# Variants of a minibinder against a DUF3883 domain-containing protein

The target was a DUF3883 domain-containing protein from Caulobacteraceae.

Target sequence: MKPIDLITSRRVHLARFSNRSGAEGERTAALIQSDWTERPRGAALAGLLAALKRDGVILKASSFDALATPSPLDYIDQERLRSQLALTTFIEIKTANQPRVKPGFAGFFFALTEAEIQAANQLGERHRVALFNKLTGELLLTSVPEILSRSRSTNWQVSVQL

Starting binder sequence: SVKELVEELIRLIEKFARKFLERLKSIAEQAKRGKEVGVPKEKIIAVVKHMLEMLQRRLKGYLMAISSKIEEIIEEAEREAEQ

The two are predicted to dock like this:
């Protein structure tokens, strides 16, 4: 089972997780629909980011939500983790929650952060963006370059606190 | 139909059980391997704890998905009874 085999778009009847679950429930629904594993936390996350750094890939945790791997990652054996990460696709999940979003995610307005764009630049095809419609269950795997080539408009923002 | 939805729920539960056991077995294997390759015991315990917490969150997600499917089946049964 290859990570790429997990990229195929899917639909599930799980899309109607209650909005009562909030944003965490939305992300959980997408993860359950897929064969992806969630981003680890704590020491496991630190080890994962350090293993990537040894291979010249510097990611912020905020640049992905899930991992597509051929087998479960070994978060204890760092050398094995490093080799497994070379076969790993890093996935950012963007959830649509509006009836106007049509099949294929036409009309979906969402943001890409600098961290996500930098991850795509460094990882190439090993970074993907999953679009998830929590109302219909549609899941579409795409990428930052595909999103940008398809976009009707883009907007830049700078946020400041004085 | 109710029958089709129930069959879907059965397949969903089977899939969840298989995935849950795979992750649980992986945690055990990682701990064993970490000991064999000399990872400090306290680090193994800390990482296993985090992995088990991830598995707990995944289990909650499975239960929510099952519950949602059951609600769908009830709604379908009500629709069929009204025809």
């Amino acid at each position: 089972m290859k990570p790429i085999d997990l990229i195929t778009s899917r639909r599930v009847h799980l899309a109607r997780f209650s909005n009562r679950s909030g944003a965490e429930g939305e992300r959980t629904a997408a993860l359950i629909q897929s064969d992806w594993t969630e981003r680890p936390r704590g020491a496991a996350l630190a080890g994962l980011l350090a293993a990537l750094k040894r291979d010249g890939v510097i990611l912020k945790a905020s640049s992905f939500d899930a991992l597509a791997t051929p087998s479960p990652l070994d978060y204890i054996d760092q050398e094995r983790l490093r080799s497994q990460l070379a076969l790993t696709t890093f996935i950012e999940i963007k959830t649509a929650n509006q009836p106007r979003v049509k099949p294929g995610f036409a009309g979906f307005f969402f943001a890409l952060t600098e961290a996500e764009i930098q991850a795509a630049n460094q990882l190439g095809e090993r970074h993907r963006v999953a679009l998830f419609n929590k109302l219909t269950g549609e899941l579409l795997l795409t990428s930052v370059p595909e999103i940008l080539s398809r976009s009707r408009s883009t907007n830049w923002q700078v946020s400041v606190q004085l | 139909s109710v029958k089709e939805l129930v069959e879907e729920l059965i397949r969903l539960i089977e899939k969840f059980a298989r995935k849950f056991l795979e992750r649980l077995k992986s945690i055990a294997e990682q701990a064993k391997r970490g000991k064999e390759v000399g990872v400090p015991k306290e680090k193994i315990i800390a990482v296993v704890k985090h992995m088990l917490e991830m598995l707990q969150r995944r289990l909650k997600g499975y239960l929510m998905a099952i519950s949602s499917k059951i609600e769908e089946i009830i709604e379908e049964a009500e629709r069929e009874a009204e025809q």

All structures and outcomes below were predicted computationally, and none was tested by experiment.

## 1. R23H/M51W

R23H/M51W in the starting binder strengthened predicted binding. On the binder's first helix, R23 had formed a salt bridge with target E38, whereas H23 lay against target P72. On the second helix, M51 had touched target Y75 and I76, while W51 covered P72, L73 and Y75.

Aromatic rings pack well against proline, which may explain the gain, but the binder also shifted and neither edit was tested alone. This variant became the template, the design on which further edits were made.

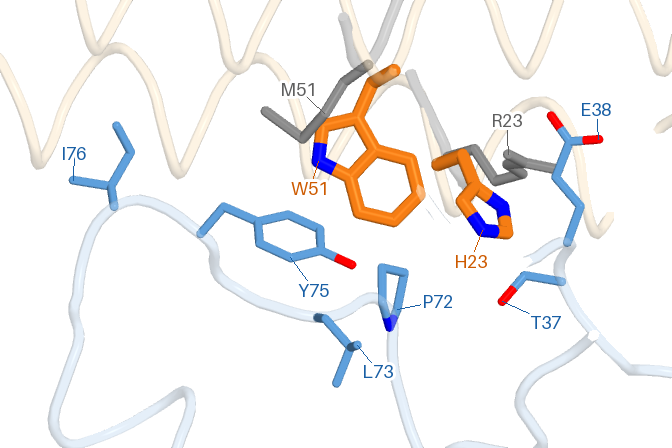
R23H/M51W near target E38, P72, L73 and Y75, with old side chains in gray, new ones in orange and target residues in blue. These views use one predicted model apiece and draw its polar contacts as dashes; the text goes by what most predictions agree on, which may be fewer bonds.

## 2. H23R/H50D

The computed effect of H23R/H50D was unfavorable for binding. Binder position 23 left target P72, and the restored arginine only grazed T37 and E38. On the second helix, H50 had rested on target P40, A44 and Y75, while D50 met G42 and hydrogen-bonded to the A43 backbone. The binder shifted, and its R58 lost backbone hydrogen bonds to target L31 and W36. Removing either ring could have been responsible, and the template was kept.

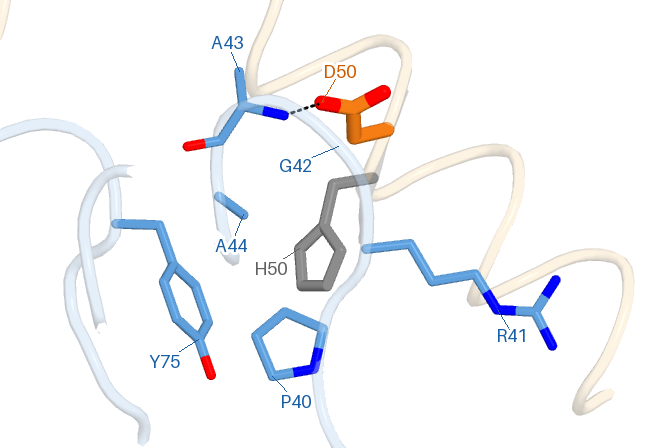
H50D with target P40, G42, A43, A44 and Y75.

## 3. H50W

H50W was expected to strengthen the complex. The tryptophan kept the histidine's contacts with target P40 and Y75, gave up A44, and reached E38 and R41. Its broad indole ring probably covered more of the surface formed by these two target loops. Nearby, binder I44 gained contact with target I76, and binder V47 with target A44. H50W was carried into the template.

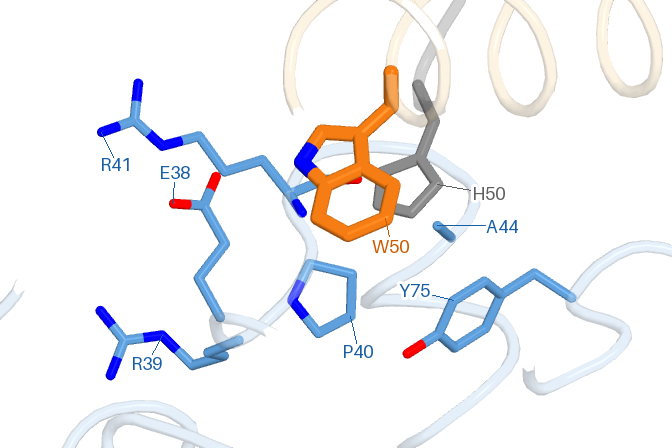
H50W with target E38, P40, R41, A44 and Y75.

## 4. Q30I

Once Q30I was in the sequence, predicted affinity was far lower. Q30, on the binder's first helix, had hydrogen-bonded to the backbone of target L73 and Y75 while lying against D74 and I76. Isoleucine preserved that packing, but its side chain cannot form hydrogen bonds. The loss suggested that the exposed backbone of this target loop needed a polar partner. The edit was dropped.

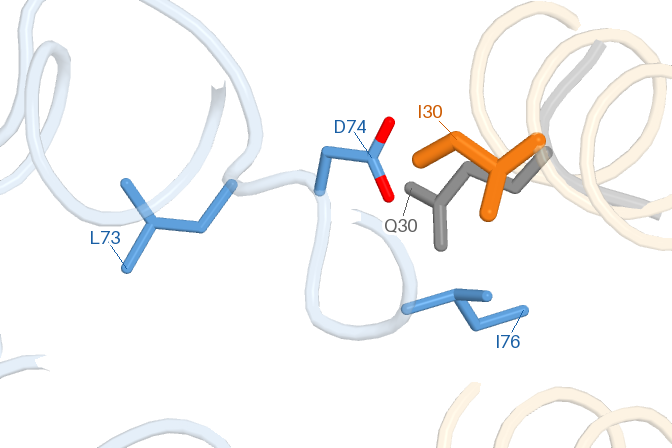
Q30I near target L73, D74 and I76, with the old binder superimposed on the new pose.

## 5. R57P

According to the structural model, R57P greatly decreased binding. Binder R57 had formed a salt bridge with target E38. The variant could not be placed reliably on the target, so its contacts could not be interpreted. Proline removes the charge and, lacking a backbone amide hydrogen, may also have disrupted the second helix. The template retained R57.

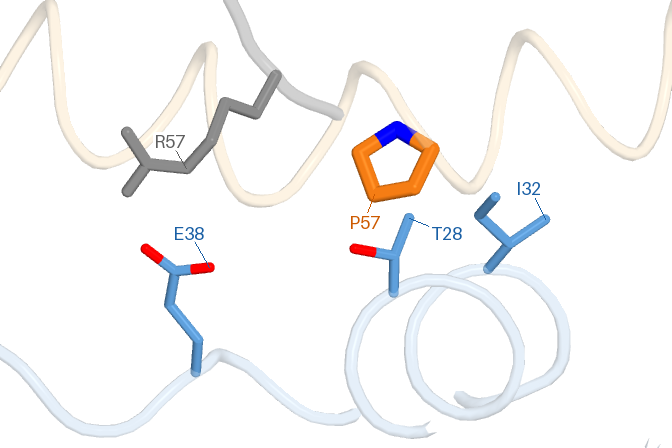
R57P near target T28, I32 and E38, with the variant superimposed on the earlier design's pose.

## 6. V47T

V47T in the binder's second helix weakened modelled binding. Valine had touched target A44, Y75 and I76, but threonine kept only I76, and binder W50 lost contact with target E38 and R41. The two side chains are similar in shape, so the likely cost was a hydroxyl placed in a largely nonpolar patch. Valine stayed in the template.

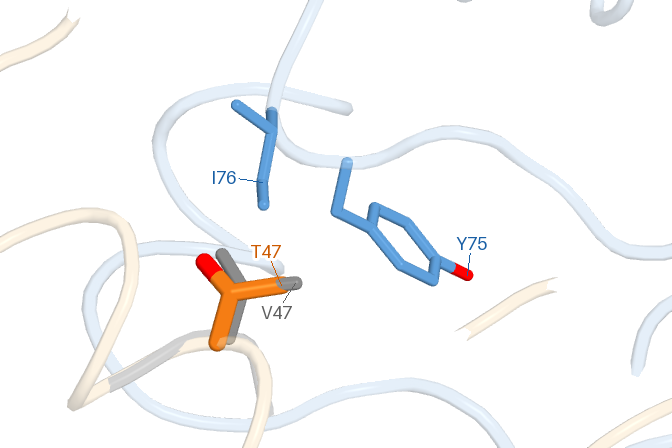
V47T near target Y75 and I76, with the old binder overlaid on the new pose.

## 7. Q30Y

The predicted effect of Q30Y was strongly unfavorable for binding. Tyrosine lay against target Y75 and I76 but made neither of glutamine's backbone hydrogen bonds. The binder moved, separating its R33 from target D77 and its V39 from target I76. A hydroxyl on a bulky ring apparently could not stand in for the glutamine amide, and the edit was set aside.

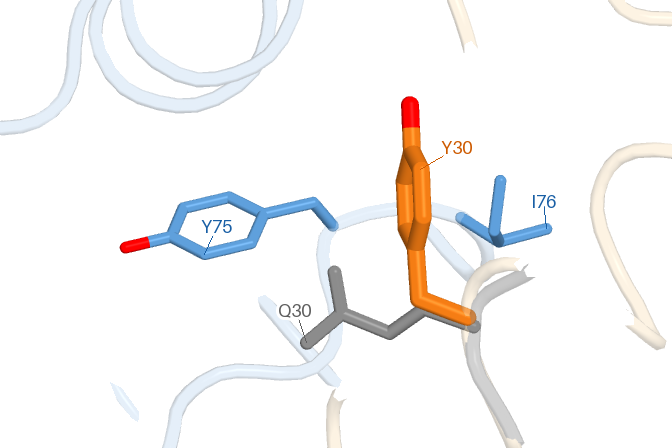
Q30Y near target Y75 and I76, with the old binder superimposed on the new pose.

## 8. K43M

K43M was expected to leave the strength of the complex about unchanged. On the binder's second helix, lysine had only brushed target Y75, I76 and Q78, and methionine made similarly faint contact with A43, Y75 and I76. The position seemed too peripheral for the loss of charge to matter. The template kept K43.

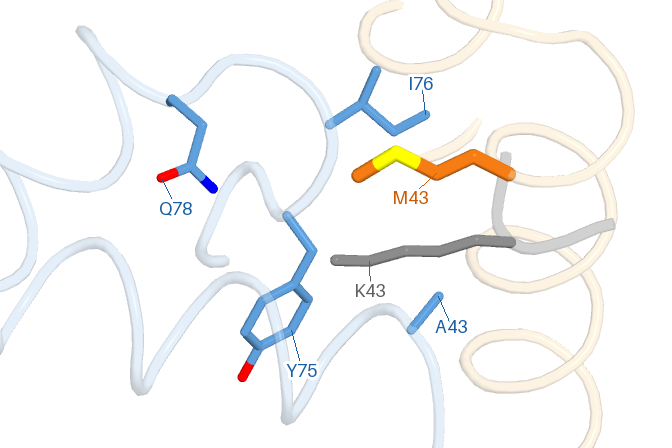
K43M with target A43, Y75, I76 and Q78.

## 9. K15L/Q30I

With K15L/Q30I in the sequence, computed affinity was much lower. K15, on the binder's first helix, had paired with target D35, whereas leucine found no lasting partner. Binder I30 again touched target D74 and I76 without bonding to the loop backbone. Because Q30I alone had already caused a large drop, the cost of losing the salt bridge remained unclear. Neither edit was kept.

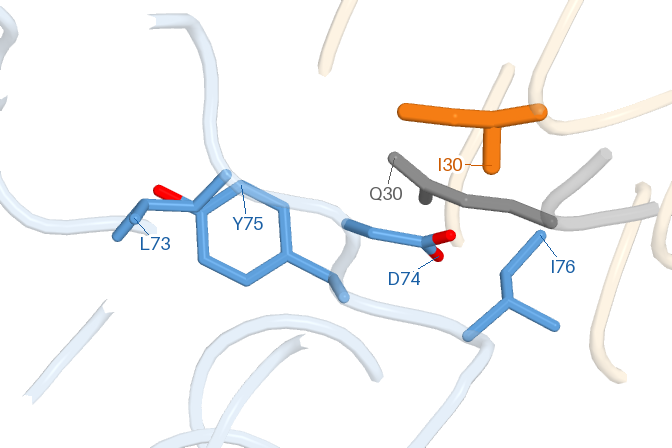
Q30I with target L73, D74, Y75 and I76.

## 10. R33H

In the model, R33H left binding essentially unaffected. On the binder's first helix, the salt bridge from R33 to target D77 gave way to a histidine hydrogen bond with D77 and contact with target R80. Binder E29 gained a salt bridge to R80 but also approached the like-charged target D74, and binder Q30 lost its bond to target Y75. These changes may have offset one another, and the template was unchanged.

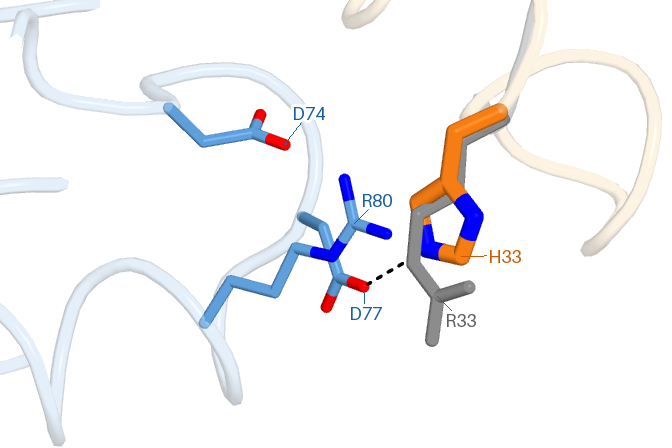
R33H with target D74, D77 and R80.

## 11. W50D

W50D in the binder sharply weakened predicted binding. The tryptophan's packing against target E38, P40, R41 and Y75 disappeared. Aspartate instead touched target G42 and hydrogen-bonded to the backbone of A43 and A44. A carboxylate suits the start of a helix, but here those bonds apparently could not repay the loss of a large ring. W50 was retained.

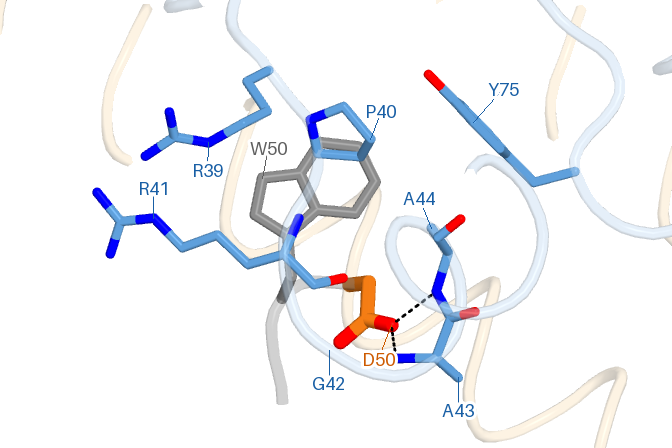
W50D with target P40, R41, G42, A43, A44 and Y75.

## 12. V37L

The modelled effect of V37L was favorable for binding. Valine, near the end of the binder's first helix, had made no consistent contact, while the longer leucine reached target D77. Farther away, binder F16 and R58 both gained contact with target I32. The extra reach plausibly extended the interface, and leucine's greater preference for helices may also have helped. V37L joined the template.

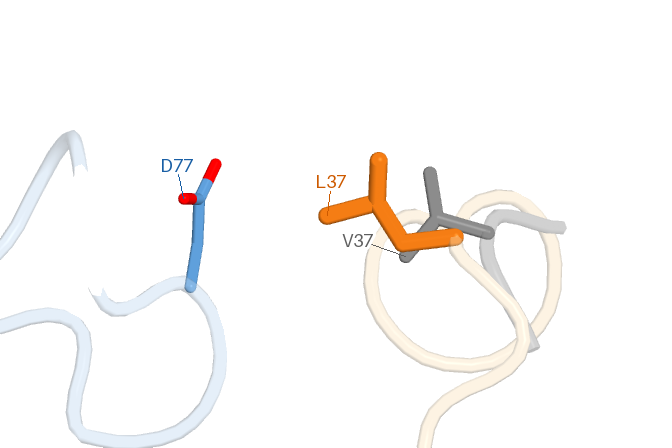
V37L near target D77, with the old binder overlaid on the new pose.

## 13. W50D

W50D, now made alongside L37, was expected to weaken the complex greatly. Aspartate again exchanged packing on target E38, P40, R41 and Y75 for backbone hydrogen bonds to A43 and A44, and binder V47 again parted from target A44. The repeat supported the inference that surface coverage mattered more here than added hydrogen bonds. The edit was discarded.

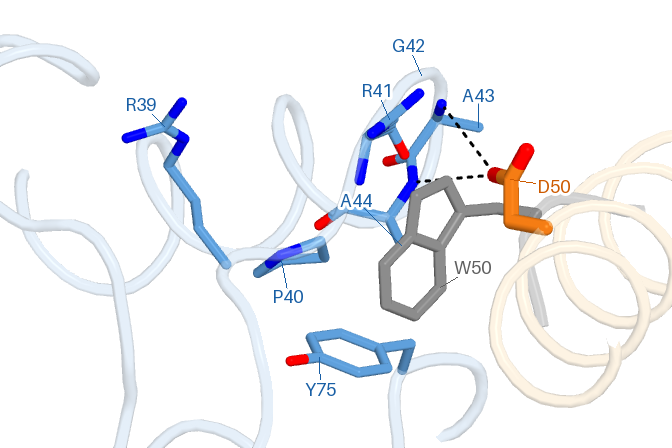
W50D beside target P40, R41, A43, A44 and Y75.

## 14. G61L

Once G61L was in the sequence, predicted affinity was about the same. Glycine, on the binder's second helix, had scarcely reached target T28 and I32, whereas leucine packed against both and against F17. Binder F16 meanwhile lost its contact with target I32, so one nonpolar contact may simply have replaced another. The template kept G61.

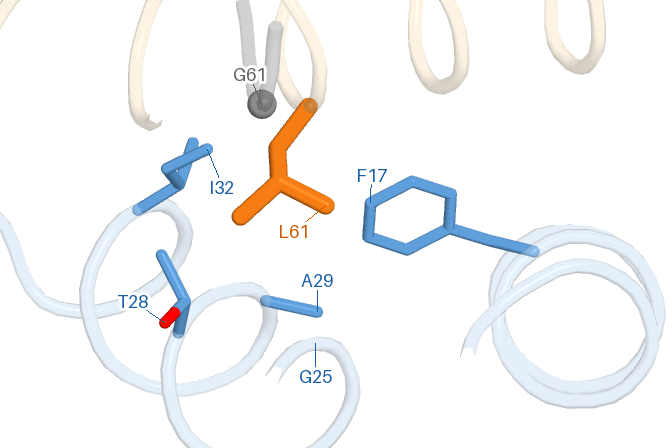
G61L with target F17, T28 and I32.

## 15. Q30I

According to the model, Q30I decreased binding in the L37 template. Isoleucine once more lay against target D74 and I76 without the backbone hydrogen bonds to L73 and Y75. The penalty was milder than in variant 4, a difference the contacts did not clearly explain. Glutamine was retained.

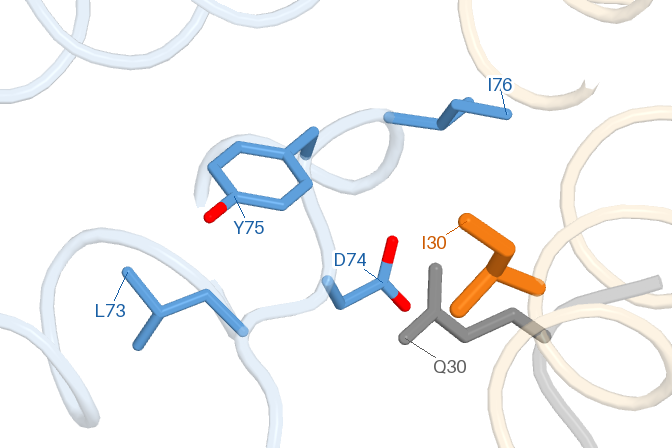
Q30I beside target L73, D74, Y75 and I76.

## 16. E71W/E75W

E71W/E75W in the binder left predicted binding roughly as it was. Neither glutamate, far along the second helix, had held a steady contact. Binder W71 reached target L14, binder W75 reached target R10, and binder R57 gained a salt bridge to target E24. The new contacts brought no clear benefit, perhaps because the rings lay outside the main site. Neither edit was carried forward.

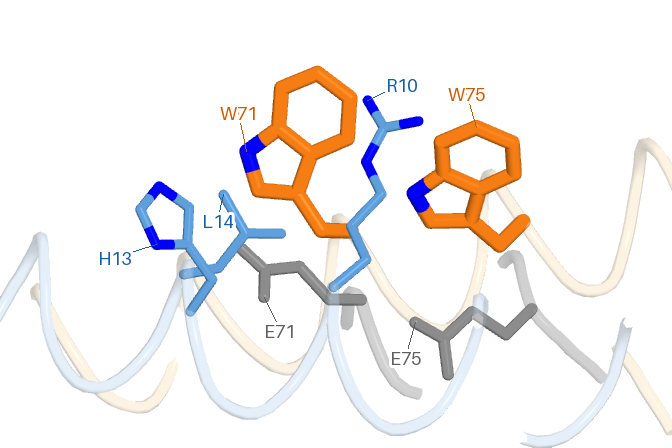
E71W/E75W with target R10, H13 and L14.

## 17. R57V/E75D

The computed effect of R57V/E75D was unfavorable for binding. Valine lost the arginine's salt bridge to target E38 and made no stable contact in its place, while binder position 75 stayed clear of the target before and after. Binder W50 also lost contact with E38, although binder E53 gained a salt bridge to target R41. R57V was the likelier cause but was not tested alone. The template stood.

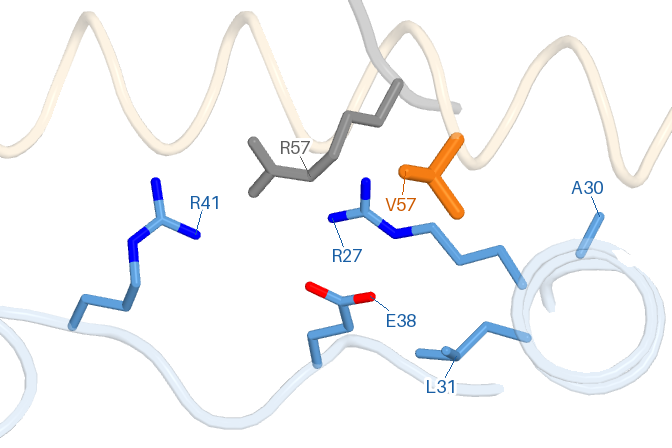
R57V with target R27, L31, E38 and R41.

## The best design and what the target favors

The best design carried R23H/V37L/H50W/M51W. It was predicted to bind far better than the starting binder, with a confidently modelled interface.

Final sequence: SVKELVEELIRLIEKFARKFLEHLKSIAEQAKRGKELGVPKEKIIAVVKWWLEMLQRRLKGYLMAISSKIEEIIEEAEREAEQ

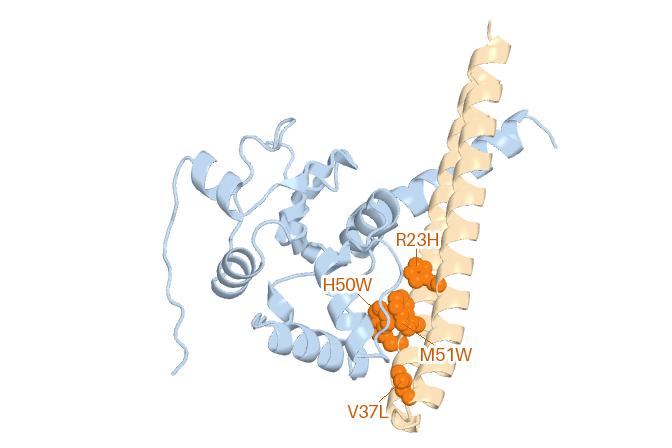
The final complex, with the target in pale blue, the binder in pale orange and the side chains of R23H/V37L/H50W/M51W as orange spheres.

The predictions favored a binder that gripped two target loops, D35 to R41 and P70 to D77. The clearest preferences were for glutamine at binder position 30, hydrogen-bonded to the backbone of target L73 and Y75, and for tryptophan at binder position 50, spanning target P40 and Y75. A nonpolar valine at binder position 47 suited target A44, Y75 and I76, and leucine at 37 supplied the reach to target D77. The rings of binder H23 and W51, both against target P72, were favored as a pair. Arginine at binder position 57, opposite target E38, also appeared useful, although its charge was never tested in isolation.

The predictions disfavored isoleucine or tyrosine at binder position 30, aspartate at 50, threonine at 47 and proline within the helix at 57. Adding hydrophobic side chains at binder positions 43, 61, 71 and 75 offered no clear predicted gain, even where they made new contacts.